# Substitutions in a minibinder against a DUF3224 protein

A β-sheet surface poses a mixed chemical problem. Its backbone offers hydrogen bonds with strict geometry, while its side chains interleave greasy patches with polar and charged groups that are costly to bury unpaired. The site here is such a surface, on a DUF3224 domain-containing protein from Pseudomonadota, and the binder is a 71-residue miniprotein. All structures and binding effects are computed estimates, untested at the bench.

Target sequence: MSDKKPLVATGEFLVTLSAPEAVLHEGAPTSGRHTLSKTYQGGLQGRASGEMLSAGQPQNGQASYVAIESFTGSLGGQTGGFSLAHFGEMDNGSEILKVNIVPGSGDGELTGIRGHLQIRRDAGKHFYTLTYWII

Starting binder: VSYTPEEALEIAREKAREIREREDEEEVEVEVPLASGGYIEKIVRRKNGKDMPYDELLYLLMLAILLGDMI

A model of the two together, with the target as the first chain:
């Protein structure tokens, strides 16, 4: 456990996915691929872009995705960027979502940032809580 | 607030059918709203002229609709 008290930023974002691309794997099921784009408002102010890969049995409510997105903008008045790594999974109504700041990805005034992001969906919107600290 | 698999399938079927009916276009603009207010922008046919099989397109659209709400 870190001895530092983490900082918290909250807000909302909009996400846009590109049209799906099939990613063929020799001897394995096809994966889906998208580029993604986000606009963050609130404690984070800026834009992110990235890539998403997915697979599963979506007709049964079973699927997983991984993603990397890179944010550029400001956080709590500090200017810079960082990347987030996603692992998301659904299985018949159960969901797992882990979104972590990629260690070492911070730049500018955000150099040394560590943390994780929680996403909550409500009333047709994505809300986030970023828990972070700077080493 | 999220689409169920059944809702996602219905959306995916309608969009897949729309794309397949426009087979002579290299770029088809189809908007698929996500439950959270985002959307999947235009569906682009492959540059080499080969259409994606219907079942594969349906599969990929369902993945995008369901997982796009999480991301």
């Amino acid at each position: 456990m870190s001895d530092k008290k983490p900082l918290v930023a909250t807000g909302e974002f909009l996400v846009t996915l590109s049209a799906p691309e099939a990613v063929l794997h020799e001897g394995a099921p096809t994966s889906g691929r998208h580029t993604l784009s986000k606009t963050y408002q609130g404690g984070l102010q800026g834009r992110a872009s990235g890539e998403m890969l997915s697979a599963g049995q979506p007709q049964n409510g079973q699927a997983s995705y991984v993603a990397i997105e890179s944010f550029t903008g400001s956080l709590g008045g500090q200017t810079g960027g960082f990347s987030l790594a996603h692992f998301g999974e659904m299985d018949n109504g159960s969901e797992i979502l882990k979104v972590n700041i990629v260690p070492g990805s911070g730049d500018g005034e955000l150099t040394g940032i560590r943390g994780h992001l929680q996403i909550r969906r409500d009333a047709g919107k994505h809300f986030y809580t970023l828990t972070y600290w700077i080493i | 607030v999220s689409y169920t698999p059944e809702e996602a399938l219905e959306i995916a079927r309608e969009k897949a059918r729309e794309i397949r009916e426009r087979e002579d276009e290299e770029e088809v603009e189809v908007e698929v709203p996500l439950a959270s207010g985002g959307y999947i922008e235009k569906i682009v046919r492959r540059k080499n002229g080969k259409d994606m099989p219907y079942d594969e397109l349906l599969y990929l659209l369902m993945l995008a609709i369901l997982l796009g709400d999480m991301i």

In the starting model, the binder's second strand pairs with the target strand at V15 and L17. Its second helix and C-terminus lie across target P58, M52, Y65 and M90. Each mutant is compared with the incumbent, the best design so far.

## E41D and L61K

Put simply, E41D with L61K is predicted to make the binder stick far less tightly. In the incumbent, binder E41 rests against target T16 and pairs its backbone with L17, while helix residue L61 touches target P20. The mutant cannot be placed reliably, so its contacts are unknown. Aspartate's poor fit to strands and the charge at 61 are both possible causes.

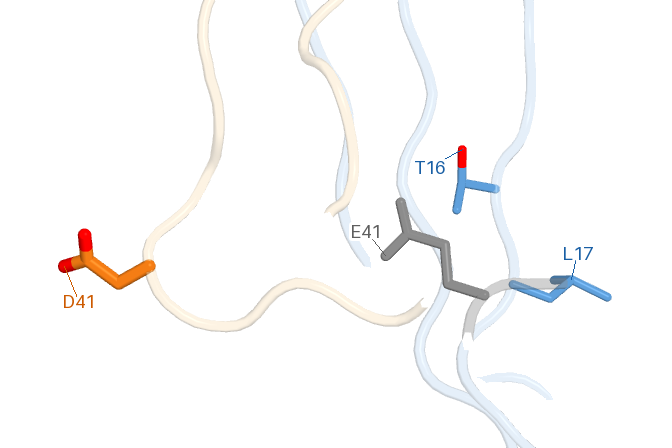
E41D overlaid on the earlier design's pose near target T16 and L17, with the old side chain gray, the new one orange and target residues blue. The close-ups each come from a single predicted structure, whose polar contacts are dashed; the description keeps to bonds found in a majority of the models.

## L61F and A64K

Benchmarked against the incumbent, L61F with A64K ranks lower for predicted binding. Binder F61 keeps the contact with target P20. Where alanine only grazed target L17 and H34, K64 presses on both and hydrogen-bonds to the L17 and S18 backbone. Binder S36, however, loses target H126. The new contacts may not repay the cost of confining a lysine.

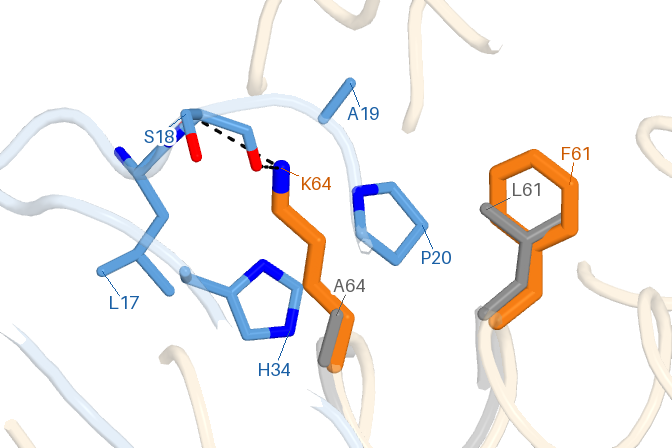
A64K and L61F beside target L17, S18, P20 and H34.

## L63F and D69E

L63F with D69E gives a computed gain in affinity. On the binder helix, F63 keeps leucine's contacts with target S54, A55 and P58 and adds G32 and A63, small residues that plausibly leave room for a ring. The longer E69 reaches target R121 while retaining its backbone bond to H126. Either could be responsible, and both enter the incumbent.

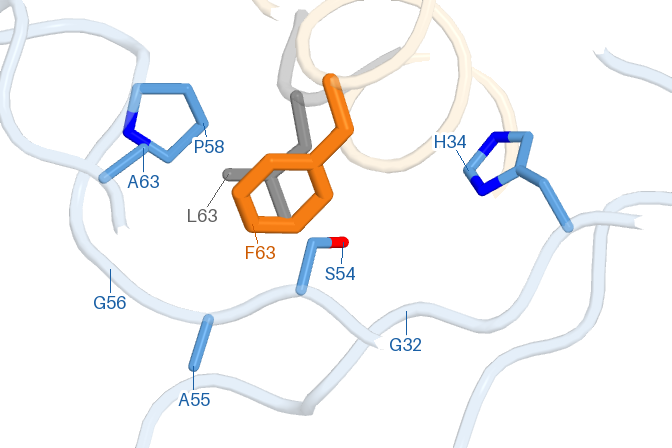
L63F among target G32, S54, A55, P58 and A63.

## E41P and A64L

For this binder, E41P with A64L is expected to hinder binding severely. Beforehand, binder E41 only brushes target V15 and T16, and A64 sits against target L17. No trustworthy pose emerges for the mutant. Leucine may crowd a space sized for alanine, but the proline's effect cannot be separated out.

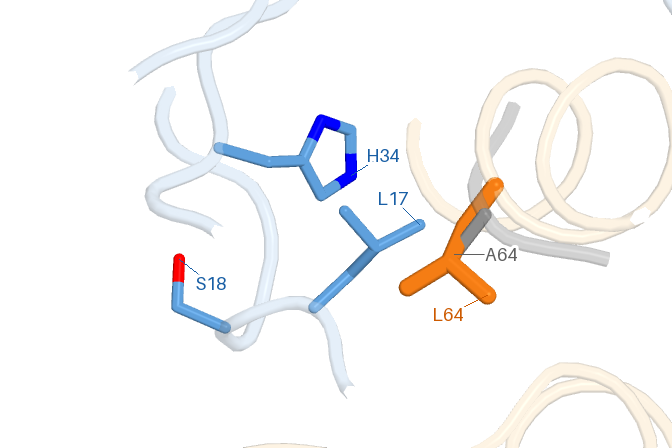
A64L near target L17, S18 and H34.

## I43Q and E69K

With I43Q and E69K installed, the design is modeled as a much inferior binder. Binder strand position 43 stays marginal, skimming target A19 and P20 instead of L17. K69 forms a salt bridge with target E95 but still lies against R121. Repulsion from that arginine could outweigh the bridge, and glutamine may also support the strand less well.

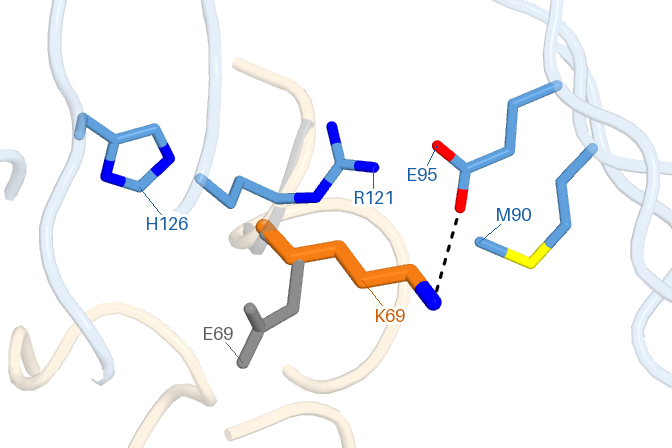
E69K among target M90, E95, R121 and H126.

## F63R and E69I

The predicted grip of the F63R, E69I mutant is far looser than the incumbent's. Binder R63 hydrogen-bonds to target S54 and the G56 backbone but gives up G32. I69 adds target M90, yet offers R121 no countercharge. Burying a charge at 63 and removing the acid at 69 are both plausible penalties.

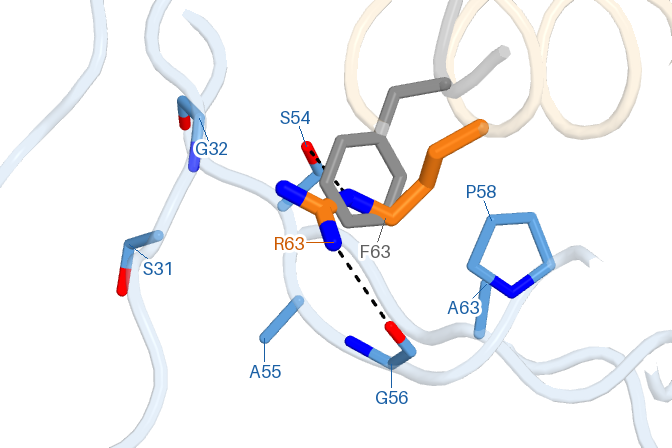
F63R beside target G32, S54, G56 and P58.

## Y59N and I71L

Y59N with I71L is predicted to make the binder stick less tightly. Binder Y59 lay on target T30 and P58 and bonded to the T30 and G56 backbone, whereas the short asparagine bonds only to the P29 backbone. At the binder's C-terminus, leucine keeps isoleucine's contacts except target L36. Thinner packing at either site could explain the loss.

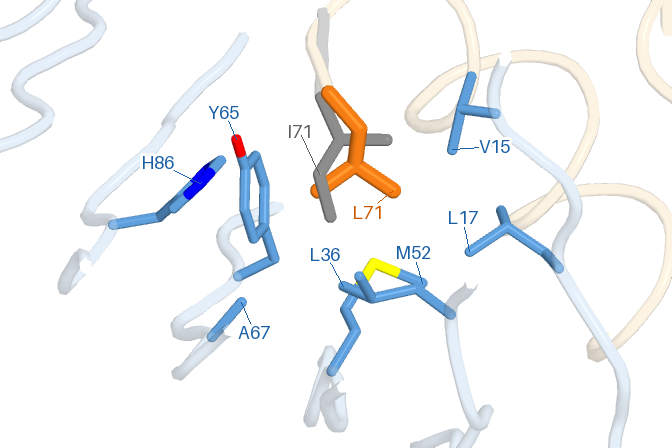
I71L among target L17, L36, M52 and Y65.

## Y39E and E69I

Against the incumbent, Y39E with E69I ranks far lower for predicted binding. Neither side chain at binder strand position 39 holds a steady target contact. The pose shifts, and I69 meets target M90 instead of R121 and H126. Losing the acid may matter, as may removing a tyrosine that could support the binder's own fold.

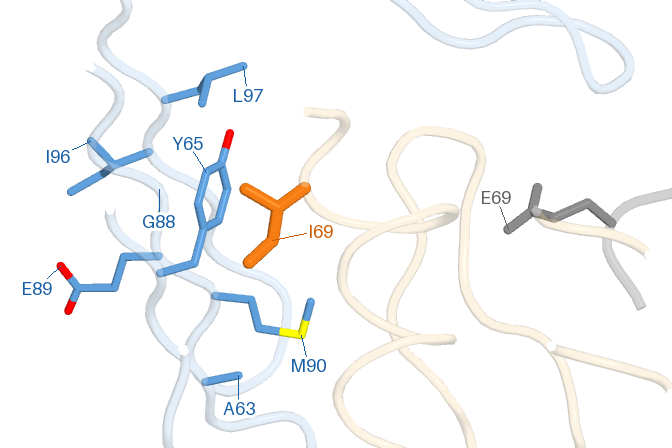
E69I near target Y65, M90 and L97, with the old binder overlaid on the new pose.

## Y39R and L67V

Y39R with L67V gives a large computed loss in affinity. Binder R39 makes only glancing contact with target V15 and T16, and V67 touches target M52 and Y65 just as leucine did. The contacts do not explain the drop, although valine is smaller and less comfortable in a helix.

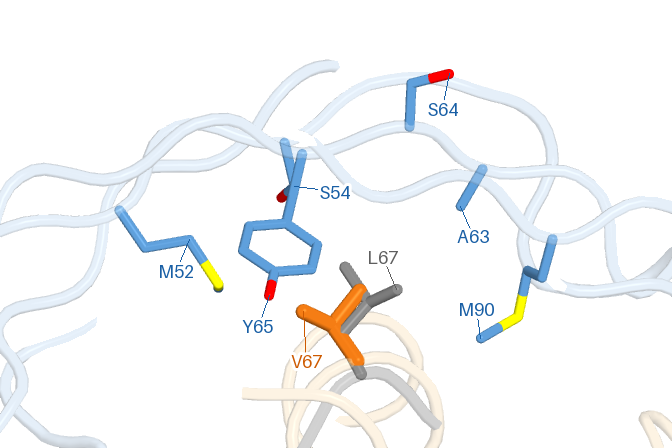
L67V beside target M52, S54 and Y65.

## Y59Q and F63Y

Y59Q with F63Y is expected to be roughly binding-neutral. The binder's new glutamine keeps target P58 and the G56 backbone bond but lets go of T30. The new tyrosine preserves most of the ring's packing and bonds to the target backbone at T30 and G56. It may be taking over the old tyrosine's role. The incumbent stays.

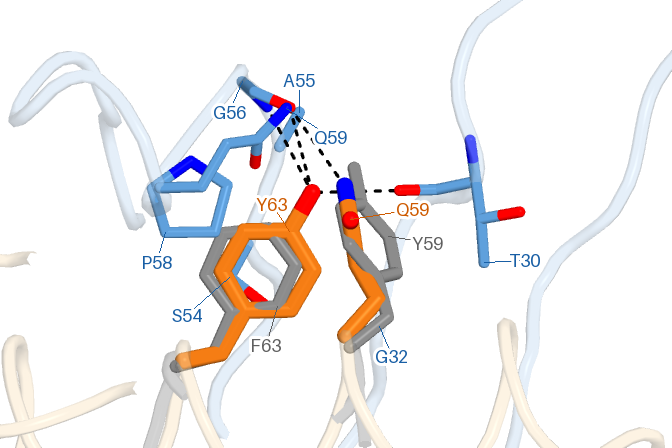
F63Y and Y59Q near target T30, G32, G56 and P58.

## K42L and L67F

With K42L and L67F installed, the design is modeled as a superior binder. Binder K42 scarcely met the target strand, whereas leucine settles against L17, S18 and A19. F67 trades target M52 for S54, A63 and S64 while keeping Y65. Both changes plausibly bury more nonpolar surface, and the pair is carried forward.

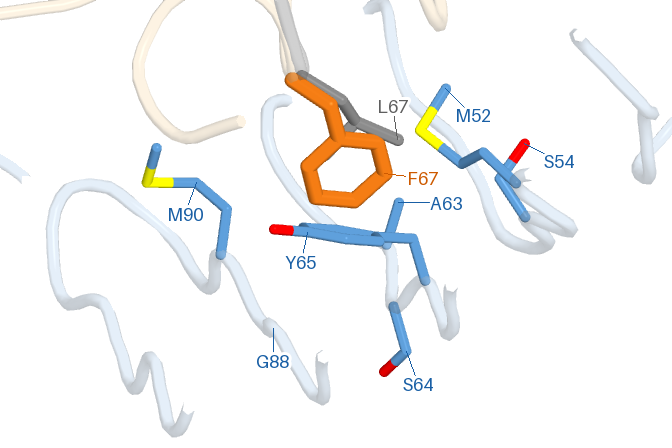
L67F among target M52, S54, A63, S64 and Y65.

## A8V and I71Y

The A8V, I71Y mutant's predicted grip is about as tight as before. In the binder's first helix, valine just reaches target P58, where alanine had no steady contact. Y71 extends to target V15 and L17, retaining M52 and the backbone bond to K38. The terminal pocket seems to accept a ring without rewarding it, and neither substitution is kept.

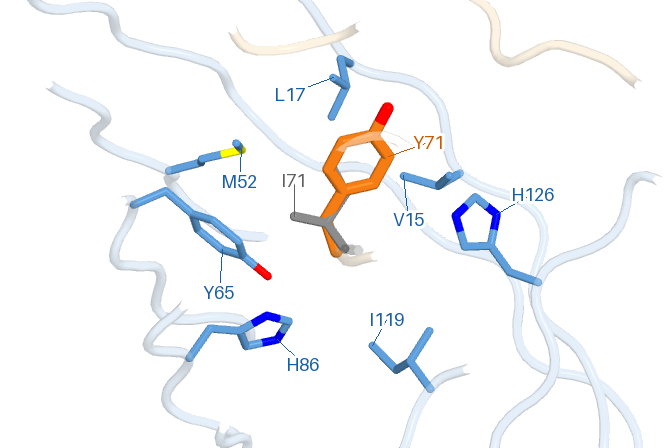
I71Y among target V15, L17, M52 and Y65.

## L34R and K47R

L34R with K47R is predicted to make the binder stick far less tightly. Binder loop position 47 has no lasting target contact either way. L34, in the first strand, lay against target R121, but arginine turns to bond with G124 and H126. Binder S36 and G37 also lose their hydrogen bonds to R121, which suggests repulsion between the arginines.

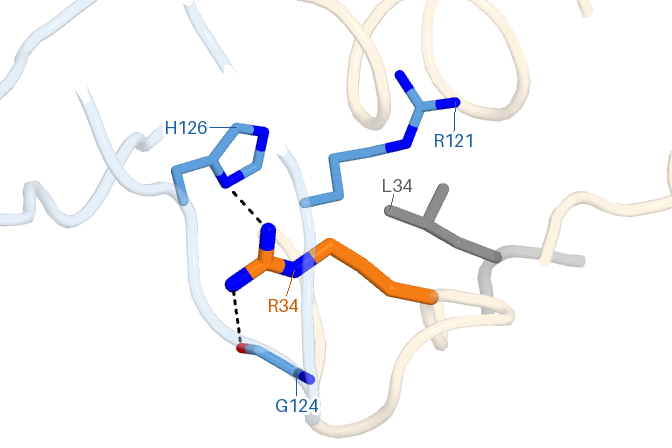
L34R near target R121, G124 and H126.

## E41P and L42F

Compared with the incumbent, E41P with L42F ranks higher for predicted binding. Binder P41 keeps the contact with target T16 and the backbone bond to L17, and may stiffen the strand. F42 retains target L17 and A19 and exchanges S18 for H34. Both are carried forward. Proline's success here casts suspicion on A64L in the earlier pairing, though the background has changed.

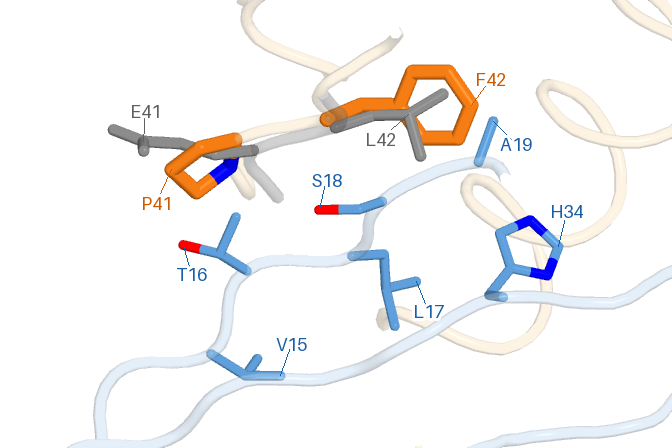
L42F and E41P along target T16, L17, A19 and H34.

## L34K and I43S

L34K with I43S gives a large computed loss in affinity. Binder K34 leaves target R121 for G124 and H126, and the S36 and G37 bonds to R121 vanish, as they did with arginine. S43 keeps the backbone pairing with target L17 and A19 and bonds to S18, but loses isoleucine's packing on T16 and S18. Both changes may contribute.

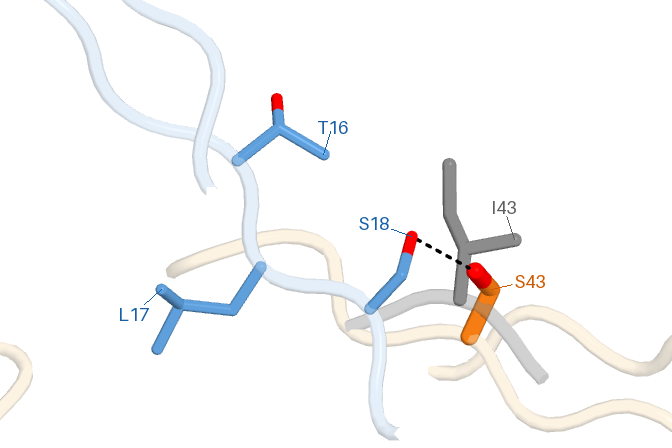
I43S beside target T16, L17 and S18.

## F42L and K47E

F42L with K47E is expected to leave binding about the same. Binder L42 keeps target L17 and touches P20 instead of A19 and H34. E47 loses lysine's faint contact with target E21. Unless the effects cancel, either hydrophobic residue serves at 42. The incumbent is retained.

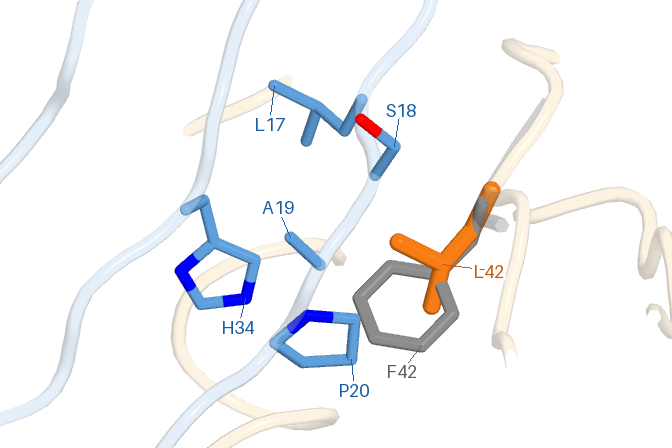
F42L near target L17, A19, P20 and H34.

## L60H and I71T

With L60H and I71T installed, the design is modeled as a much inferior binder. Binder H60 hydrogen-bonds to target H34 but loses G32, and T71 no longer reaches target L36. Binder F63 also comes away from target G32, A55 and P58. More polar side chains at these sites may unseat the helix.

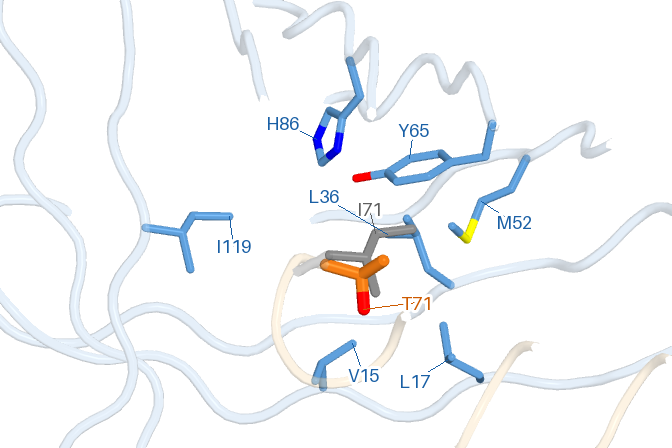
I71T among target L17, L36, M52 and Y65.

## What this target wants

The best design carries E41P, K42F, L63F, L67F and D69E. It ranks far above the start for predicted binding, with a confidently modeled interface.

Final binder: VSYTPEEALEIAREKAREIREREDEEEVEVEVPLASGGYIPFIVRRKNGKDMPYDELLYLLMFAILFGEMI

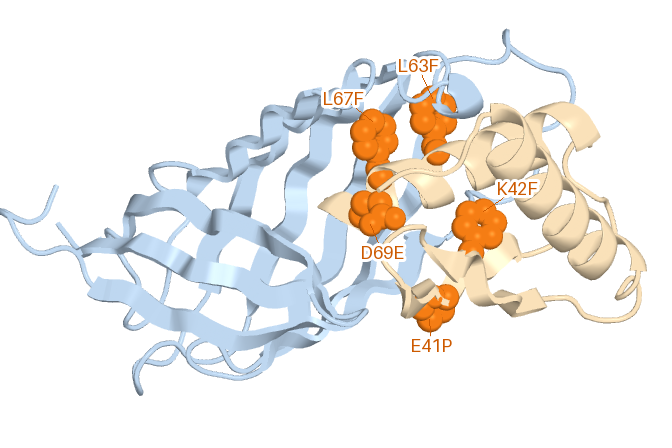
The final complex, with the target pale blue, the binder pale orange and side chains that differ from the start as orange spheres.

The predictions favor a binder strand paired through positions 41 and 43 with the target backbone at L17 and A19. Proline is accepted at 41, with leucine or phenylalanine at 42 and isoleucine at 43.

On the binder helix, they favor aromatic rings at 63 and 67, over the target's small G32, S54 and A63 and beside P58 and Y65. Nonpolar L60, M62, L66 and M70 surround these rings, and tyrosine at 59 or 63 can reach the target backbone at T30 or G56. Position 71 suits isoleucine or tyrosine near target M52, with a backbone bond to K38. Around target R121, the preferred binder residues are leucine at 34, hydrogen-bonding S36 and G37, and glutamate at 69, which forms a salt bridge in the final model.

The predictions argue against positive charge at binder 34, 63 or 69, bulk at 64, replacing Y39 with a charged residue, and polar replacements at 43, 60 or 71. Because substitutions came in pairs, these single-position preferences remain inferences. Across the series, a new hydrogen bond or salt bridge is no assurance of better predicted binding, especially when packing is lost.